The target is the addiction module toxin RelE from Enterobacterales: MSDTFKATLKFKALAKKEWDSLNPSIREKFAKVLKKRAASYEALTMPANRLSLQHNCYKIKLRNDGFRLAYTVTSDDAGNVRVTVTVVAVDRRDEIYEDLNRRLAGK

The starting design is a minibinder of 73 residues: MKKLKHSVEEIMKNAEIQFEAIDEDGNPDYALAFALLKEENGKLREYFVEMKYNKKKGDYEIIYIQDLGEIPQ

Backbone model:
Amino acid sequence: MSDTFKATLKFKALAKKEWDSLNPSIREKFAKVLKKRAASYEALTMPANRLSLQHNCYKIKLRNDGFRLAYTVTSDDAGNVRVTVTVVAVDRRDEIYEDLNRRLAGK
Amino acid sequence: MKKLKHSVEEIMKNAEIQFEAIDEDGNPDYALAFALLKEENGKLREYFVEMKYNKKKGDYEIIYIQDLGEIPQ
Repeated sequence: MSDTFKATLKFKALAKKEWDSLNPSIREKFAKVLKKRAASYEALTMPANRLSLQHNCYKIKLRNDGFRLAYTVTSDDAGNVRVTVTVVAVDRRDEIYEDLNRRLAGK
Repeated sequence: MKKLKHSVEEIMKNAEIQFEAIDEDGNPDYALAFALLKEENGKLREYFVEMKYNKKKGDYEIIYIQDLGEIPQ
């Protein structure tokens, strides 16, 4: 039987531009991590990966490649069985965190 | 021109969409998929597949395929 948990992906406009500019091998690596995390709400929202409790924001680090991706998780139902994972930033540098706060605070 | 071990047709037939990305209006936009195909030696080979939604056709089209190699046993 298929897993009843479902995660839908979404990109903020700036993040989609950043994603599209990545080398395809980097996109593949992020896709593998997202696949693994999207197995459950718990895997998507592990405290060790949290950037912001307020915005339910988490990171993926590709340590060997020097890339980072930030996403938020929004529940579409009361039980956290249907969620939207919104990619809000993809960048190579630590400065992504300052820009990230602007993206999360605004639109 | 690409040196793929399997045809694009075989890869598409076996691709399993892991994520569908929607646009700002909630419409289909982009998909990330992986395909597993059996080789003649009995081993499985994995592919990463990216797709763009074609609104005119009402379906996804492959925009990129990456051979990820044989899955370790």

The site on RelE combines a strand, running from A7 to F11, with a helical surface between K16 and A38. Its nonpolar residues, including L9, F11, W19, P24 and A31, lie among charged ones, notably R27, E28, K32 and K35. The binder meets this surface with four strands, the first of which pairs with the backbone of target L9. All structures and effects on binding described here come from computation, not experiment.

The first candidate carries L68→V and is superior to the starting design by the score. On the binder's fourth strand, leucine and valine both rest against target E28, so the contacts do not explain the gain. Valine's preference for strand conformations may contribute. The candidate becomes the running best.

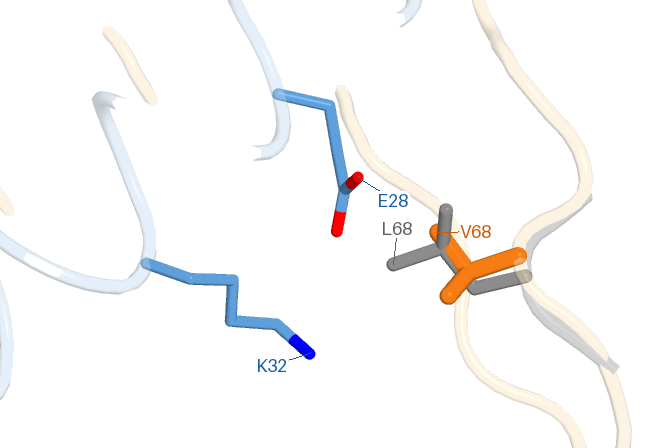
L68→V beside target E28 and K32, with the old side chain in gray, the new one in orange and target residues in blue. The close-ups each come from a single predicted structure, whose polar contacts are dashed; only those that persist from model to model count as bonds in the text.

With F19→I/E20→R/E46→D/F48→N, predicted affinity is far lower, and the mutations are discarded. In the running best, binder F19 lies against target L9, L34, K35 and A38, and binder F48 covers target R27, E28 and A31. Binder E20 pairs with the backbone of target L9, while binder E46 forms a salt bridge with target K32. The candidate cannot be placed reliably on RelE. Removing two aromatic rings is a plausible cause, though no mutation is isolated.

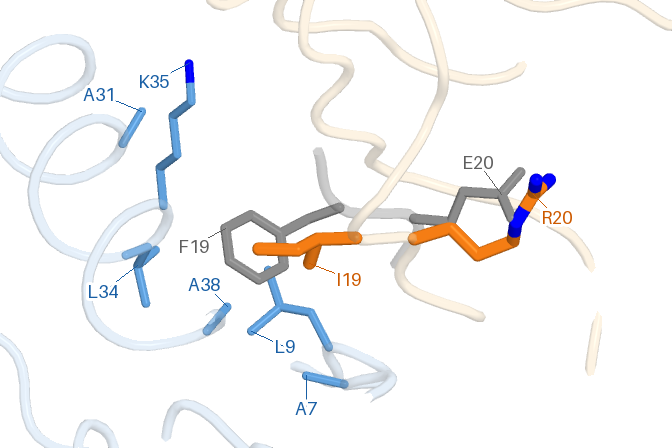
F19→I/E20→R with target A7, L9, A31, L34, K35 and A38.

The modelled interface improves with Q18→D/A21→V, and both first-strand mutations are carried forward. Glutamine only rests against target K35, whereas aspartate adds a salt bridge to it. Valine keeps alanine's contacts with target L9 and F11 and offers them more nonpolar surface. Elsewhere, binder Q66 gains a hydrogen bond to the backbone of target P24, while binder E20 loses its backbone bond and binder L32 leaves target W19. Either mutation, or both, could account for the gain.

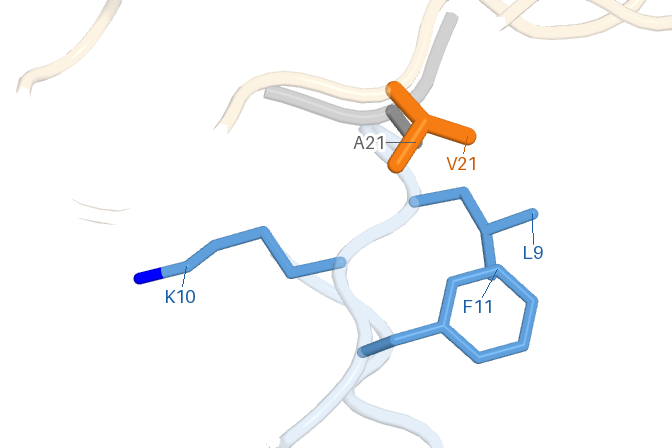
A21→V beside target L9, K10 and F11.

Y30→V/E46→W is far inferior to the running best by the score. Binder Y30, on the second strand, contacts target K16 and W19 and hydrogen-bonds to the latter. Binder E46, on the third, pairs with target K32, although it also sits near the like charge of target E28. Valine lacks tyrosine's reach and hydroxyl, and tryptophan cannot form a salt bridge. Either loss may explain why no dependable binding geometry emerges.

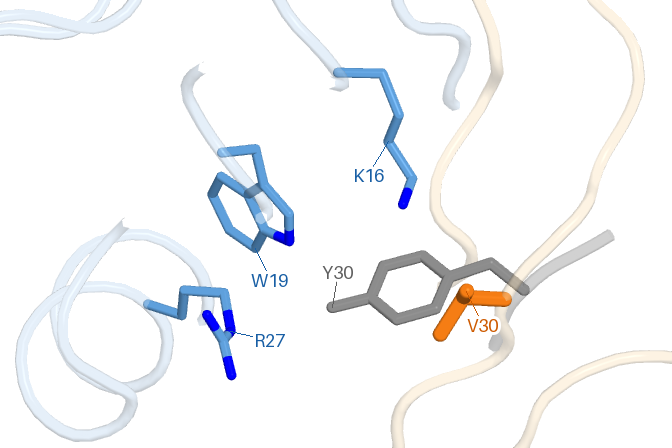
Y30→V laid onto the earlier design's pose, with target K16, W19 and R27.

For L37→I/K38→P/Y64→I/Q66→M, predicted affinity is higher, and all four mutations enter the running best. Binder positions 37 and 38 have no persistent contact with RelE before or after. On the fourth strand, isoleucine takes over tyrosine's contact with target P24. Methionine gives up glutamine's hydrogen bond but extends across target P24, S25 and E28, and binder L32 returns to target W19. Broader packing by the flexible methionine is an attractive explanation, but effects of the other mutations cannot be excluded.

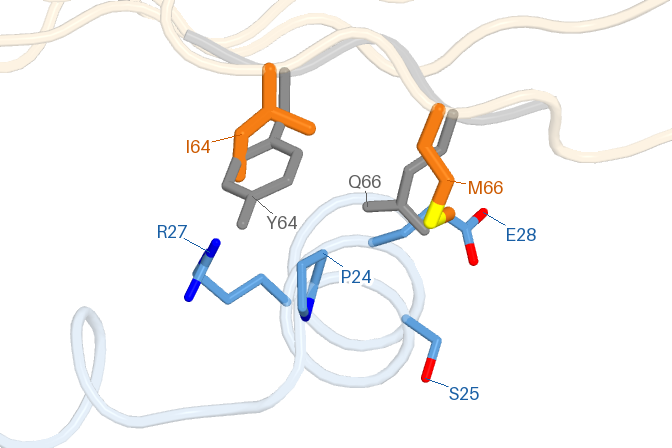
Y64→I/Q66→M with target P24, S25, R27 and E28.

L32→I/D67→Y leaves the score essentially unchanged and is not adopted. Binder residue 32 exchanges target W19 for target A31, and residue 67 stays out of the interface. Binder I22 loses its backbone bond to target L9, while binder E46 no longer sits near target E28. These changes may offset one another, or each may matter little.

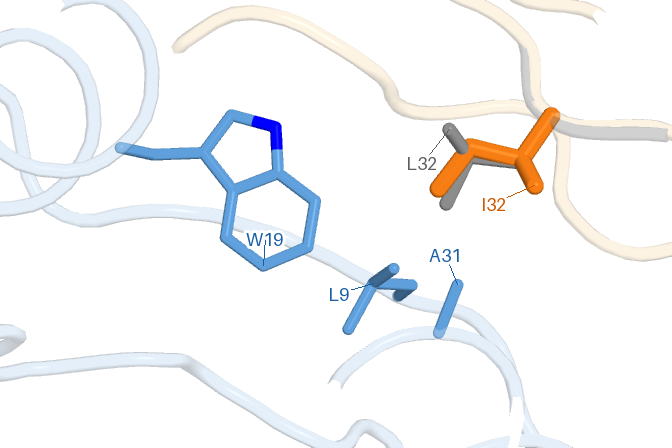
L32→I among target L9, W19 and A31.

Under F34→I/F48→L, the modelled interface deteriorates sharply. The two phenylalanines, on the binder's second and third strands, together cover target R27, E28, A31 and K32. Their replacements are also hydrophobic, yet the candidate has no reliable placement. This suggests that the helix needs the breadth of a ring at one or both positions, to reach the small alanine and cover the longer side chains around it.

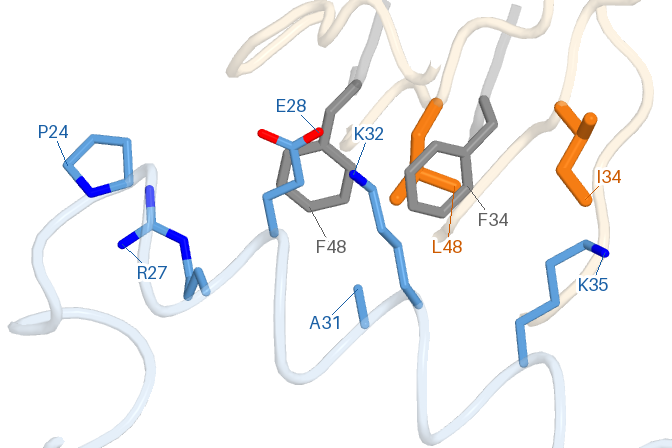
F34→I/F48→L with target P24, R27, E28, A31, K32 and K35.

The candidate D29→S/L44→Y is about level with the running best, which is retained. Binder D29 only grazes target K16, and neither new residue engages RelE consistently. Binder I22 loses its contacts with target T8 and K10 and its backbone bond to target L9, apparently at little cost.

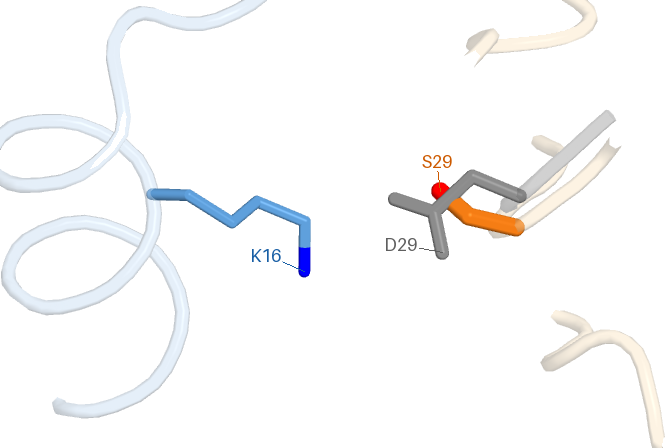
D29→S near target K16.

Predicted affinity is much lower for D18→Y/E20→M/I22→F/Y30→W. Binder Y18 trades the salt bridge with target K35 for a hydrogen bond to its backbone. Methionine at 20 remains marginal, and phenylalanine at 22 loses isoleucine's hold on the target strand. Binder W30 still covers target F11, K16 and W19, but without tyrosine's hydrogen bond. Binder V21 and F34 also lose contact with target F11 and E28, respectively, so the penalty may be cumulative.

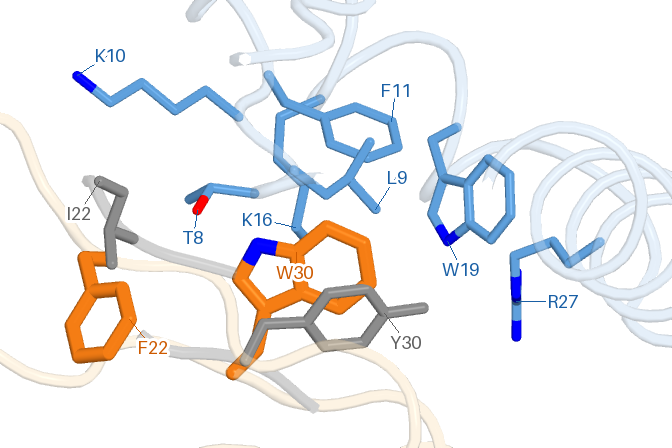
I22→F/Y30→W with target T8 to F11, K16, W19 and R27.

The single mutation F34→E is far inferior by the score. Phenylalanine spans target E28, A31 and K32, whereas with glutamate no trustworthy complex is predicted. Although lysines are nearby, a carboxylate here would probably be shielded from water against target A31 and repelled by target E28. This position evidently matters in its own right, though loss of the ring cannot be separated from addition of the charge.

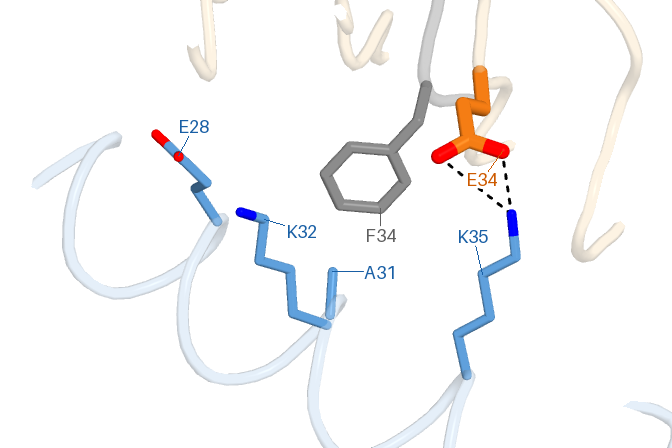
F34→E beside target E28, A31, K32 and K35.

F19→Y/V21→I/E50→V/V68→L makes the modelled interface deteriorate severely, leaving the binder's position uncertain. The first two mutations add a hydroxyl and extra bulk where binder F19 and V21 meet the nonpolar patch around target L9. The third removes the charge that pairs with target R27, and the fourth reverses the earlier gain beside target E28. Each is a possible liability, but their shares are unknown.

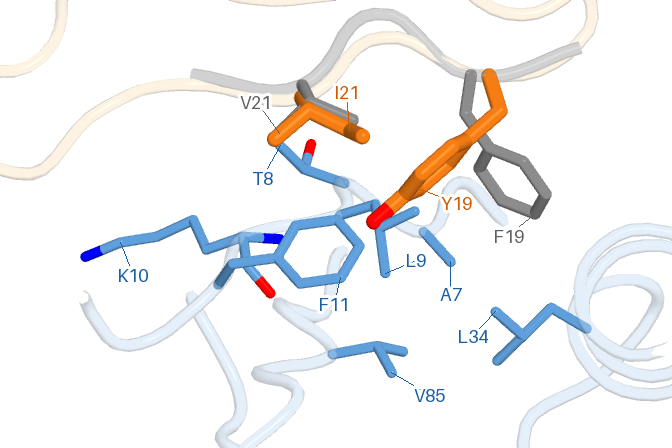
F19→Y/V21→I laid onto the earlier design's pose, with target A7 to F11, L34 and V85.

With E20→H/V21→A/L32→F/F48→L, predicted affinity is far lower. Binder E20 makes only glancing contact, but the other mutations shrink the side chain facing target L9 and F11, enlarge the one facing target W19, and remove the ring over target R27, E28 and A31. No reliable geometry is obtained, so gaps and crowding are only conjectured causes.

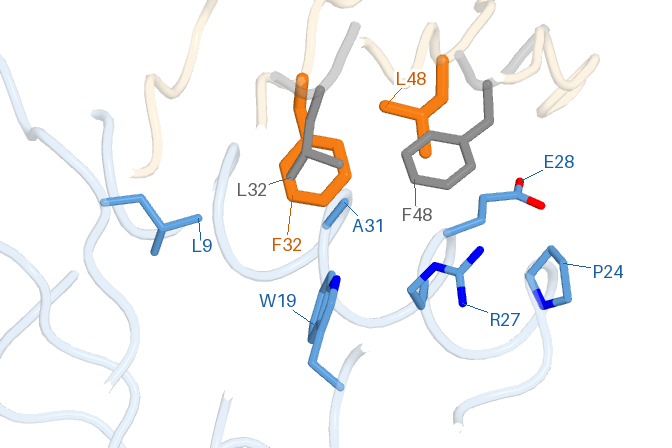
L32→F/F48→L with target L9, W19, P24, R27, E28 and A31.

D29→T/E50→D makes no appreciable difference to the score and is set aside. The shorter aspartate no longer lies along target R27 but keeps the salt bridge, suggesting that charge matters more than length at binder position 50. Threonine at 29 drops the faint contact with target K16. Binder I22 again loosens from the target strand, and binder E46 is no longer close to target E28.

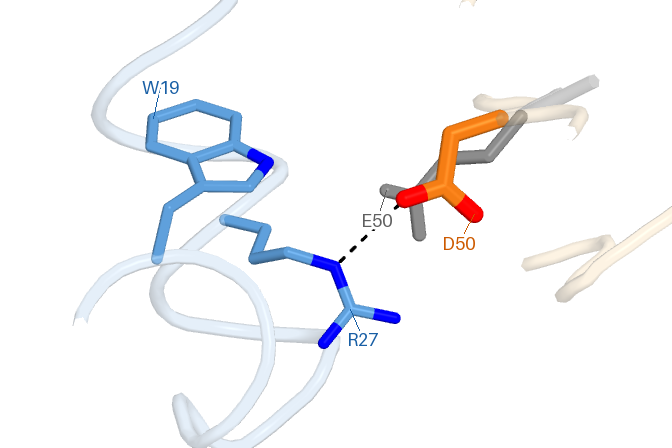
E50→D beside target W19 and R27.

The candidate D18→Q/V21→A/I22→M/F34→N is greatly inferior by the score. The binder shifts on RelE: its residue 18 loses the salt bridge, its residues 21 and 22 leave the target strand, and its Y30 and L32 part from target W19. Binder N34 hydrogen-bonds to target K35 instead of covering target A31, and binder E46 and F48 also reach that lysine. These new contacts appear to be poor compensation for the lost nonpolar packing.

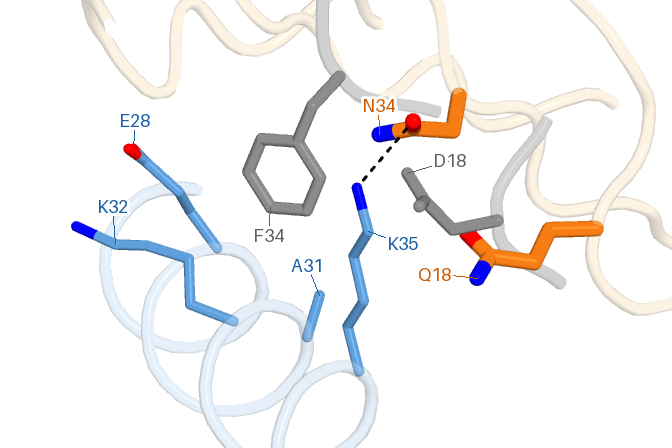
D18→Q/F34→N with target E28, A31, K32 and K35.

For F48→L/E50→L, the modelled interface deteriorates greatly. Both third-strand residues engage target R27 in the running best, the phenylalanine through packing and the glutamate also through charge. Leucines supply neither ring nor charge, and the candidate finds no convincing placement. Every candidate that replaces binder F48 fares badly, although each carries other mutations too.

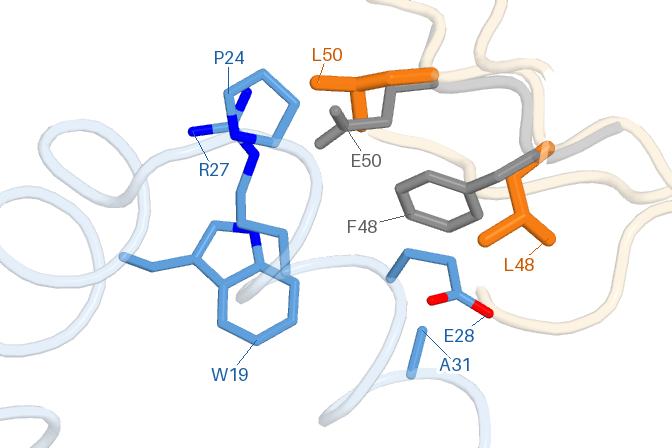
F48→L/E50→L laid onto the earlier design's pose, with target W19, P24, R27, E28 and A31.

Predicted affinity is lower with D18→Y/D29→Q. Tyrosine still touches target K35 but cannot form the salt bridge, glutamine has no lasting contact, and binder I22 detaches from the target strand. Other replacements of binder D29, and the same detachment, are tolerated in earlier candidates, so the lost charge pair is the likelier cause.

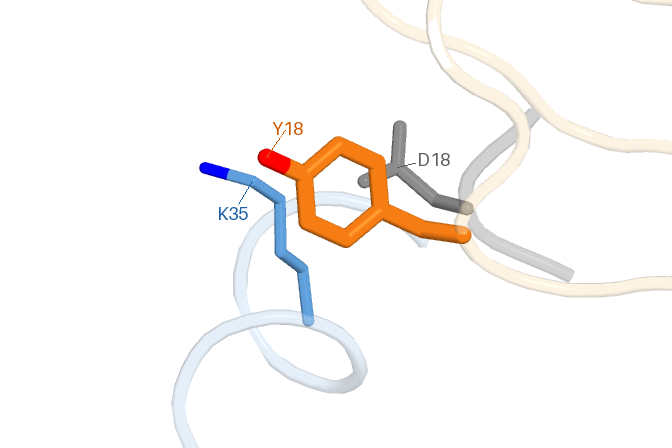
D18→Y beside target K35.

F19→M/E46→D is inferior to the running best by the score. Methionine keeps target L9 and A38 but not L34 and K35, while aspartate preserves the salt bridge with target K32. The backbone bond to target L9 passes from binder I22 to E20, and binder I22 and Y30 lose their packing against target K10 and W19, respectively. Reduced coverage at position 19 is a reasonable explanation, though it is not isolated.

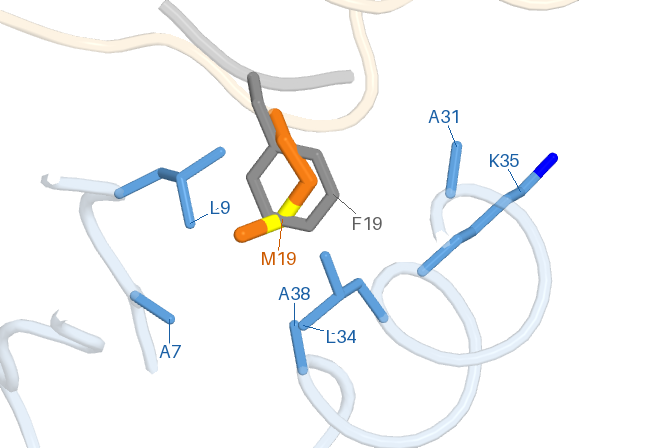
F19→M among target A7, L9, A31, L34, K35 and A38.

The best design overall combines Q18→D/A21→V/L37→I/K38→P/Y64→I/Q66→M/L68→V. It is far superior to the start by the score, and its interface is predicted with confidence. Its sequence is: MKKLKHSVEEIMKNAEIDFEVIDEDGNPDYALAFALIPEENGKLREYFVEMKYNKKKGDYEIIIIMDVGEIPQ

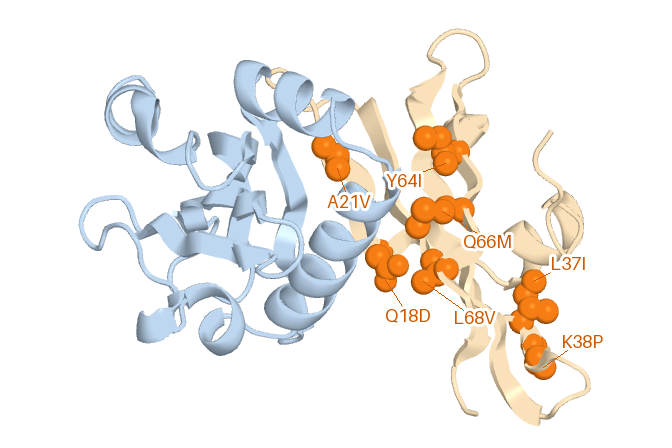
The final complex, with the target in pale blue, the binder in pale orange and side chains that differ from the start as orange spheres.

The predictions favor a binder that presents aromatic side chains to RelE: F34 and F48 over the helix around target A31, F19 between target L9 and L34, and Y30 against target W19. The evidence is direct for binder F34 and comes from combined mutations for the others. Around these rings, the favored binder has compact valines at 21 and 68, facing target L9 and F11 and target E28, respectively, with I64 and M66 covering target P24.

Acidic side chains suit binder positions 18, 46 and 50, where they pair with target K35, K32 and R27, and aspartate appears to serve as well as glutamate at 50. Binder positions 29, 44 and 67 tolerate the substitutions tried. The predictions argue against a charge like glutamate's at 34, against trading the aromatic rings for smaller or polar side chains, and against giving up the salt bridges for hydrophobic bulk.